Q: What is the starting design, and how does it sit?

A: It is a nanobody against large ribosomal subunit protein bL27. All structures and binding outcomes here are computed, not measured.

Target: MAHKKAGGSKARQKSRVAGKRLGVKVGSGQKITTGSIIIRQRGRNIAPGPGARLGRDFTIFAAREGKVAFKTKLGKKYVSVS

Starting nanobody: QVQLAESGGGLVQPGGSLRLSCSASGGISGIDLMGWYRQAPGKQRELVASINMDRSGNTNYADSVKGRFTISRDNVEKRVYLEMNNLKPEDTAVYYCNAFKNLVHYWGQGTQVTVSS

Modelled complex:
Amino acid sequence: MAHKKAGGSKARQKSRVAGKRLGVKVGSGQKITTGSIIIRQRGRNIAPGPGARLGRDFTIFAAREGKVAFKTKLGKKYVSVS
Amino acid sequence: QVQLAESGGGLVQPGGSLRLSCSASGGISGIDLMGWYRQAPGKQRELVASINMDRSGNTNYADSVKGRFTISRDNVEKRVYLEMNNLKPEDTAVYYCNAFKNLVHYWGQGTQVTVSS
Repeated sequence: MAHKKAGGSKARQKSRVAGKRLGVKVGSGQKITTGSIIIRQRGRNIAPGPGARLGRDFTIFAAREGKVAFKTKLGKKYVSVS
Repeated sequence: QVQLAESGGGLVQPGGSLRLSCSASGGISGIDLMGWYRQAPGKQRELVASINMDRSGNTNYADSVKGRFTISRDNVEKRVYLEMNNLKPEDTAVYYCNAFKNLVHYWGQGTQVTVSS
């Protein structure tokens, strides 16, 4: 709470879940399950590829079980789960 | 750019132990993960163990090394360690330290681990 200025990301939530910090949460080659969070980001710096999905807060999570791979194609960065 | 230096590889008998060390230098602010990958001749480089460099310090291990290998870190000095116990011939490979920052992998030069009688 105190480390954020008012209301930018708001906010008006009844409680804030600890651990919702930005950053990459799993690395290339790591085996994960459906629903696992891969990266928390503020905007669309990386896009979801096959086996990954983008949430409303720009979090990317696994849409299937598999190994994570971070890739670049035509200058765009994306993450897949295969 | 992030620069990585590994040490601690060598020749060891089956059932033996080794401890690998890696230090990061250069642009070390903002590293998301550090860890170890390995590559045996004729095979693809595979994840061995990783540790998050955020407050969580969460660890992850390949299934083949769980219970035998332990990754740990010094987050202040940006160092990681891999303690390898009960080593097997199939653990023979070049081990690479890795740092993941700004969606880019940085690699060390690698250190050879050989498990053979």

Numbering is sequential along each chain, with no antibody scheme. In CDR1, D32 and L33 rest on the target's loop around V24. In CDR2, N52 hydrogen-bonds to the backbone of target K25, and D54 forms a salt bridge with its side chain. Framework residues meet target S28 to K31, while F100 and L103 of CDR3 lie against target F70. The baseline is the best design so far, and each mutant is made from it.

Q: What comes of M to S at position 53, N to T at 58 and L to W at 103?

A: This mutant scores below the baseline. Neither 53 nor 58 has a steady contact, before or after. L103 touches target I46, F70 and K77; tryptophan reaches further and hydrogen-bonds to the backbone of target K71 and Y78. However, binder N102 and H105 lose their bonds to target K77 and S28. No single edit can be blamed.

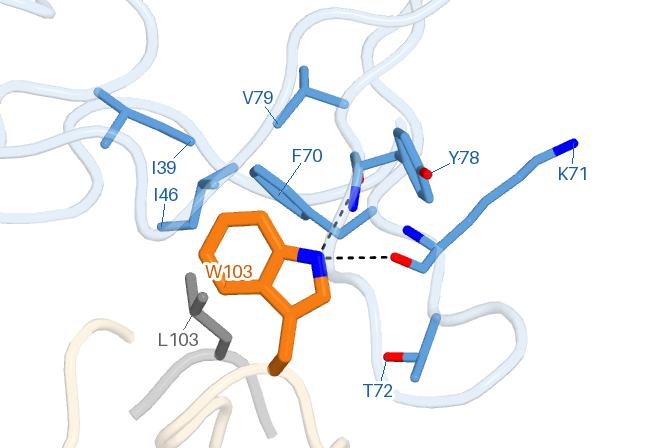
L to W at position 103 near target F70, K71 and Y78, with the old side chain gray, the new orange and the target's residues blue. In every panel, a dashed line is a polar contact in that particular model; the text follows the consensus of the predictions, so the two can differ.

Q: And L to V at position 33?

A: It is far less likely to bind, by the model, with no reliable pose. Leucine spans target V24, V26 and G27, and the shorter valine probably cannot.

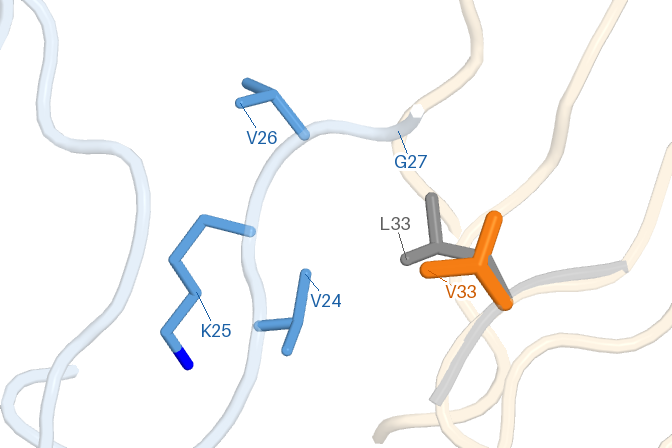
L to V at position 33, overlaid on the baseline's pose beside target V24 to G27.

Q: What about D to L at position 32, D to F at 54 and L to V at 103?

A: The mutant scores far below the baseline and finds no convincing placement. It removes the salt bridge to target K25 and alters side chains that lie on target V24 and F70. Any of these could matter.

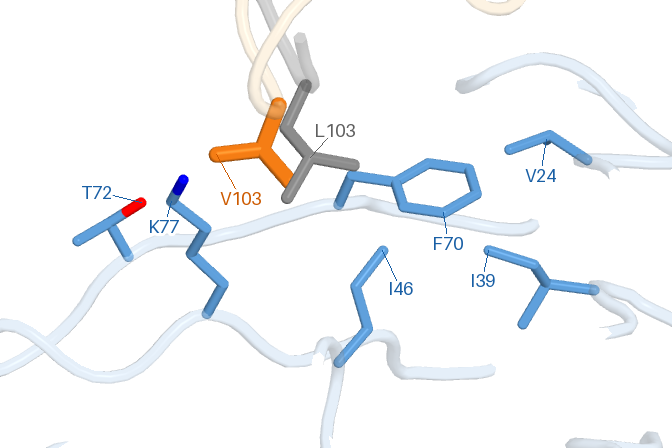
L to V at position 103, with target I46, F70 and K77.

Q: L to G at position 103?

A: By the model, it is much less likely to bind, and its pose is uncertain. Glycine has no side chain to cover target I46 and F70, suggesting that this hydrophobic patch needs filling.

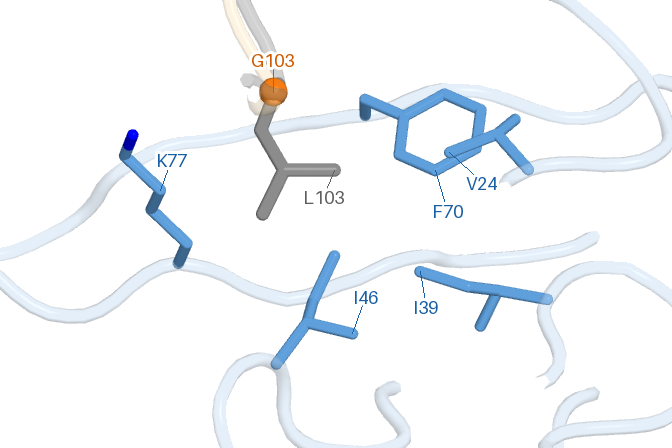
L to G at position 103, overlaid on the baseline's pose near target I46 and F70.

Q: How do S to G at position 50 and R to L at 55 fare?

A: They score above the baseline and are carried forward. S50 only grazes target Q30, while R55 puts a positive charge near target R21. Neither replacement makes a steady contact. Binder N60 gains a hydrogen bond to target Q30, and N102 loses its bond to target K77. Relief of repulsion may help, but the edits come together.

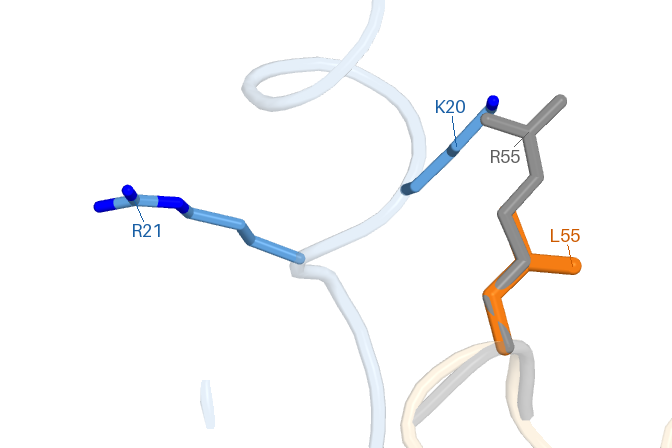
R to L at position 55, with target K20 and R21.

Q: L to R at position 55, with L to W at 103?

A: This pair scores far below the new baseline. Arginine again sits near target R21. Tryptophan adds target I39, V79 and a bond to the K71 backbone, but binder H105 loses its bond to target S28.

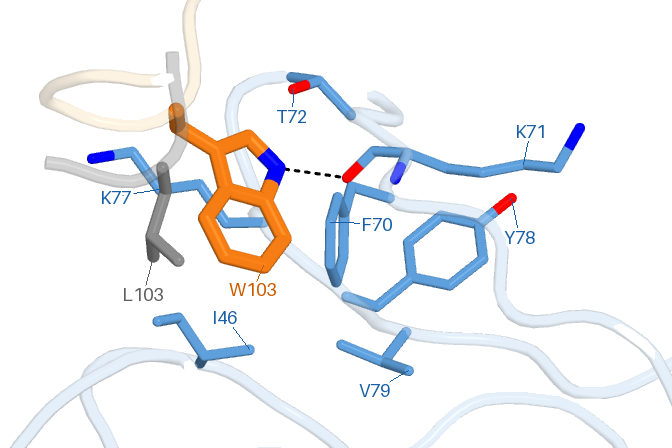
L to W at position 103, with target F70, K71 and V79.

Q: And those edits plus N to S at position 52?

A: The model makes this mutant far less likely to bind than the baseline. It replaces the asparagine that holds the target's K25 backbone, but without a trustworthy pose, contacts cannot apportion the loss.

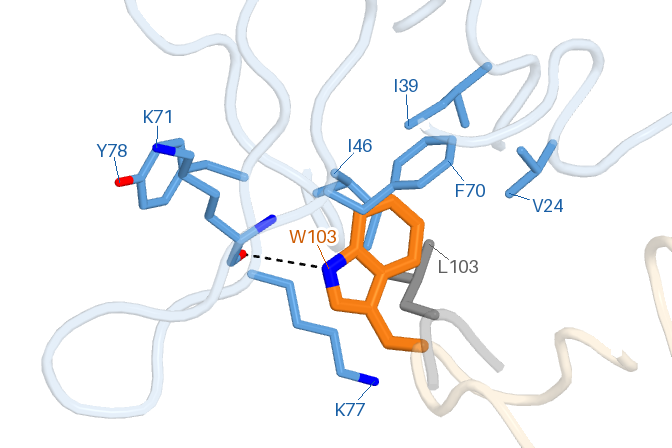
L to W at position 103, with target V24, I46 and F70.

Q: What does L to W at position 103 do alone?

A: It scores far below the baseline. The ring again packs more widely and bonds to the target's K71 backbone, while the bond from binder H105 to target S28 disappears. Its bulk may fit poorly in this setting, despite the added contacts.

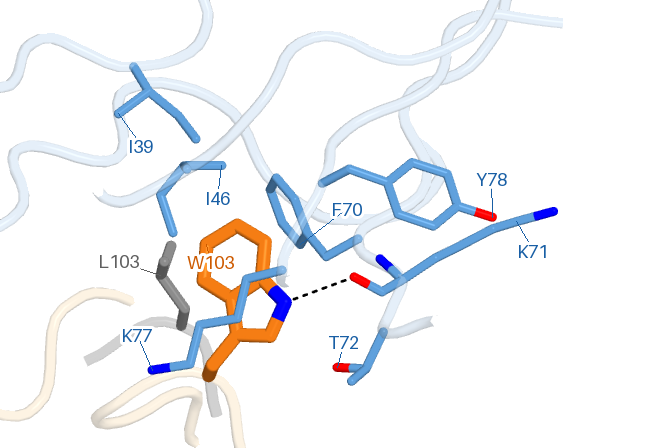
L to W at position 103, with target I39, F70 and K71.

Q: G to S at position 50?

A: The mutant is less likely to bind, by the model. Serine just brushes target Q30, which explains little, but this reversal isolates a preference for glycine in the current baseline.

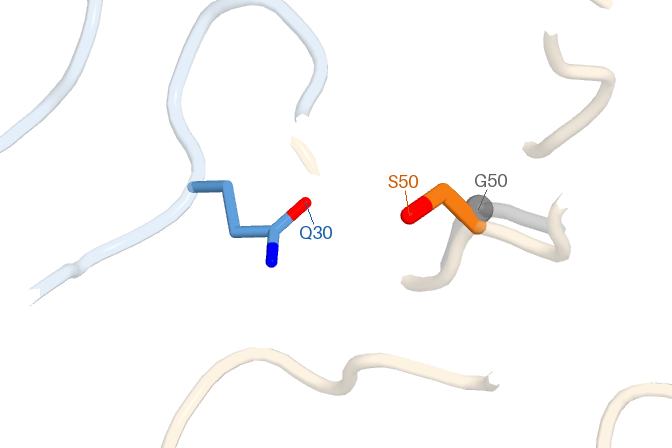
G to S at position 50, beside target Q30.

Q: L to F at position 103?

A: It scores above the baseline and replaces it. Phenylalanine keeps leucine's contacts and adds target K71 and Y78. Binder Y37 now packs against target S28, although H105 loses its bond there. A flat ring smaller than tryptophan's plausibly fills the patch with less strain.

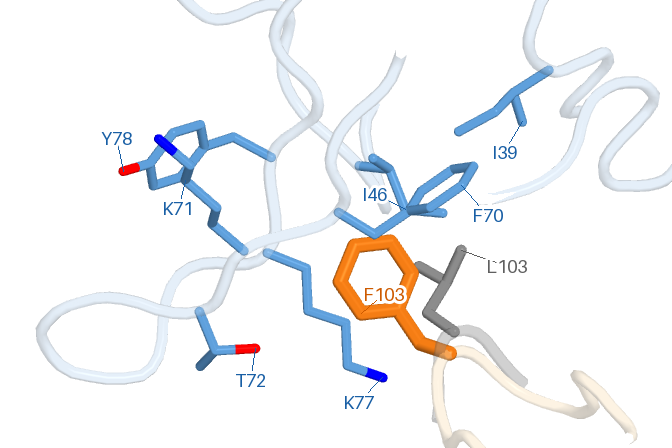
L to F at position 103, with target F70, K71 and Y78.

Q: G to S at position 50, N to T at 58 and F to W at 103?

A: Together they score far below the baseline. S50 skims target G27 and Q30, and T58 has no lasting contact. W103 gains target I39 and the K71 backbone bond but loses Y78. Binder N52 switches from the backbone of target K25 to V24, and L33 leaves target G27, hinting at a disturbed fit along that loop.

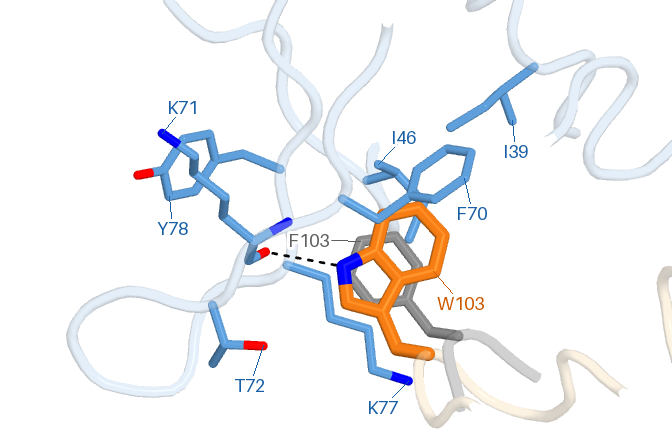
F to W at position 103, with target I39, K71 and Y78.

Q: L to F at position 33, F to Y at 100 and F to W at 103?

A: This mutant is much less likely to bind, by the model, and has no dependable pose. Side chains that pack on target V24 or F70 all grow at once, so crowding is possible.

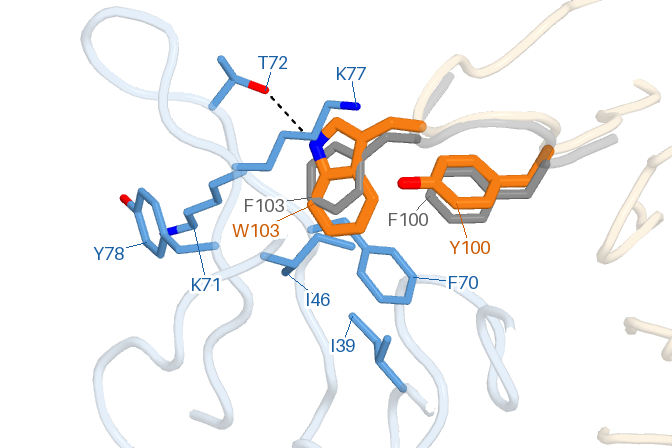
F to W at position 103 and F to Y at 100, with target I46 and F70.

Q: N to S at position 52 alone?

A: It scores far below the baseline. Serine loses the bond to the target's K25 backbone, perhaps because it is too short in this arrangement. Binder L33, Y37 and F103 also lose packing on target G27, S28 and K71, respectively.

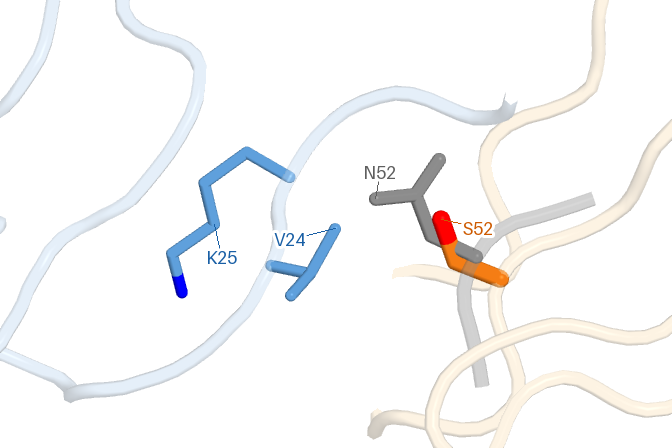
N to S at position 52, with target V24 and K25.

Q: What about G to S at position 50, N to S at 52 and F to W at 103?

A: The combination is more likely to bind, by the model, and becomes the baseline. S52 bonds to the backbone of target V24, and S50 lightly touches target V26 and G27. W103 adds packing on target V24 and I39, plus bonds to the K71 and Y78 backbone. Binder D54 gains packing on target L22 and G23, and S56 bonds to target K25, though Y37, N60 and F100 each give up a contact.

Each of these residues scores lower when introduced alone into an earlier baseline. They seem to depend on one another, perhaps because CDR2 settles differently and accommodates the larger ring.

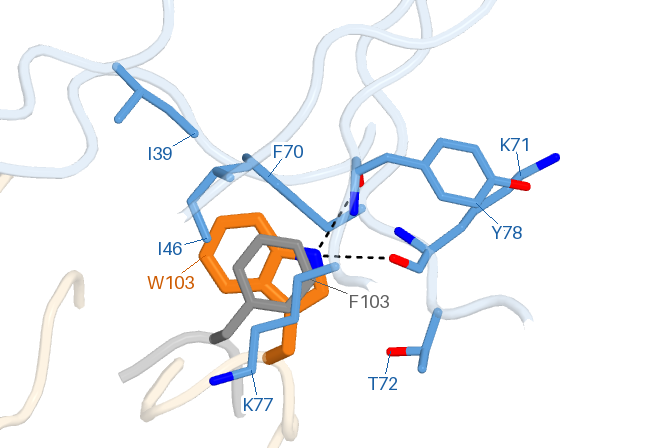
F to W at position 103, with target I39, F70, K71 and Y78.

Q: S to D at position 52?

A: It scores far below the baseline, with no credible pose. Serine's hydroxyl can donate a hydrogen bond to the target's V24 backbone. Aspartate cannot, and its charge may be costly to bury.

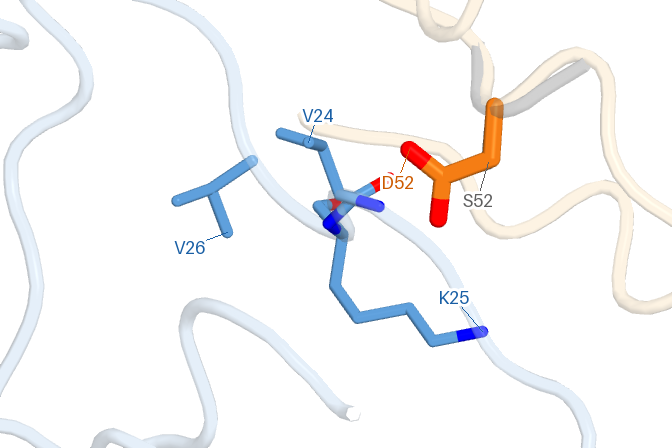
S to D at position 52, overlaid on the baseline's pose beside target V24 to V26.

Q: M to S at position 53, with L to R at 55?

A: This mutant scores about level with the baseline, which stays. Neither position holds a steady contact before or after. Arginine shows no close approach to target R21 here, which may explain why it is tolerated.

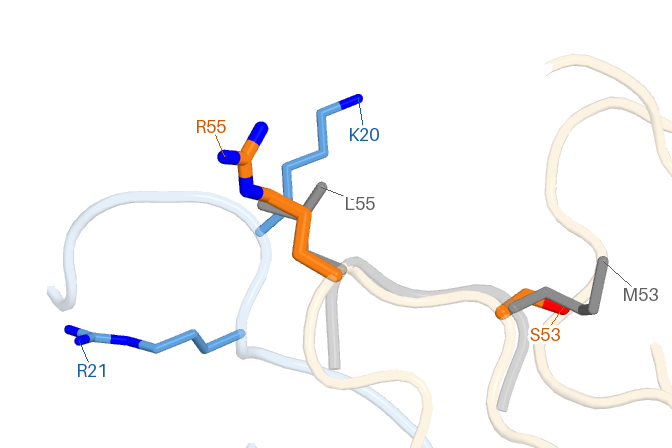
L to R at position 55 and M to S at 53, with target K20 and R21.

Q: L to R at position 55, with W to I at 103?

A: The model rates it far less likely to bind and cannot place it firmly. Since R55 is tolerated in the previous mutant, the likelier cause is isoleucine, which lacks tryptophan's broad ring and hydrogen-bonding NH.

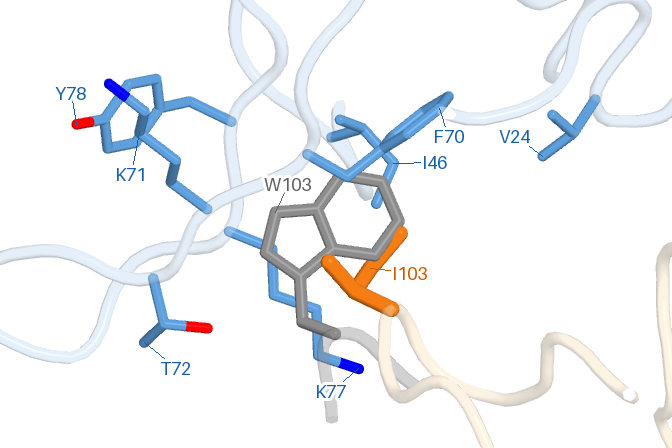
W to I at position 103, with target F70, K71 and Y78.

Q: S to V at position 52, with W to I at 103?

A: It scores far below the baseline. The pose shifts, and V52 packs on target K25 instead of bonding to the V24 backbone. I103 keeps only target I46, F70 and K77. Binder F100, N102 and H105 regain early contacts, which apparently cannot offset these losses and the weakened hold of D54 and S56.

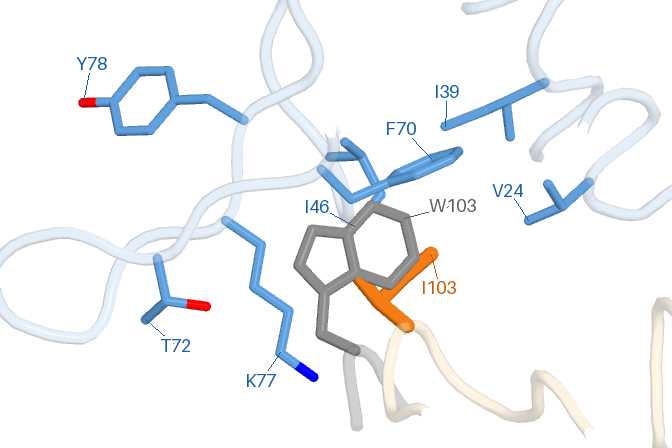
W to I at position 103, with target I46, F70 and K77.

Q: D to R at position 32, S to G at 56 and H to A at 105?

A: This mutant is far less likely to bind, by the model, with no settled pose. D32 rests on target V24, S56 bonds to target K25, and H105 only grazes target S28. Arginine may be repelled by this basic loop, and glycine forfeits the hydrogen bond, but their effects are not separated.

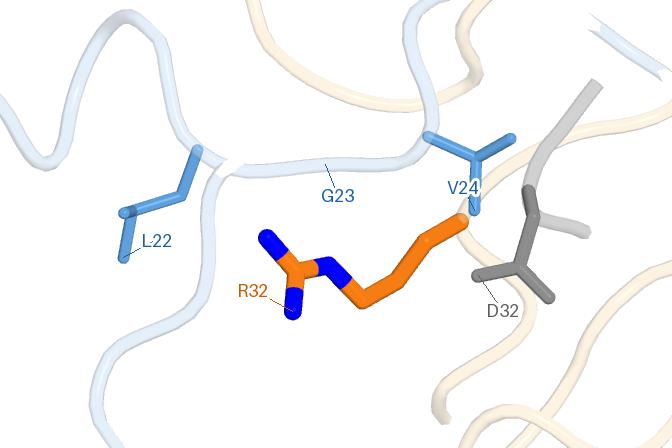
D to R at position 32, with target L22, G23 and V24.

Q: Which design is best overall?

A: The last baseline scores far above the start and has a confidently predicted interface. Its net edits are N to S at position 52, R to L at 55 and L to W at 103; position 50 is serine again.

Final nanobody: QVQLAESGGGLVQPGGSLRLSCSASGGISGIDLMGWYRQAPGKQRELVASISMDLSGNTNYADSVKGRFTISRDNVEKRVYLEMNNLKPEDTAVYYCNAFKNWVHYWGQGTQVTVSS

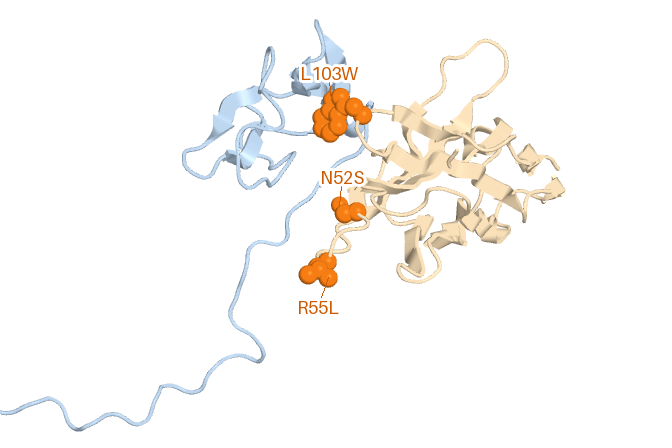
The final complex, with the target pale blue, the binder pale orange and side chains that differ from the start as orange spheres.

Q: What does this target want from a binder?

A: The predictions favor an aromatic ring at binder position 103, over target I46 and F70 and beside F100. Phenylalanine suits the design with G50 and N52, while tryptophan comes out ahead only alongside S50 and S52. Along the target's loop, they favor leucine at 33 and a neutral hydrogen-bond donor at 52, matched to its neighbors. The best design also keeps D32 on target V24, D54 and S56 at target K25, and framework Y37, L47 and N60 along target S28 to Q30.

Positions 53 and 55 look more forgiving, provided no positive charge approaches target R21. The predictions argue against valine at 33, aspartate at 52, and glycine or β-branched residues at 103, and against judging an edit apart from the residues around it.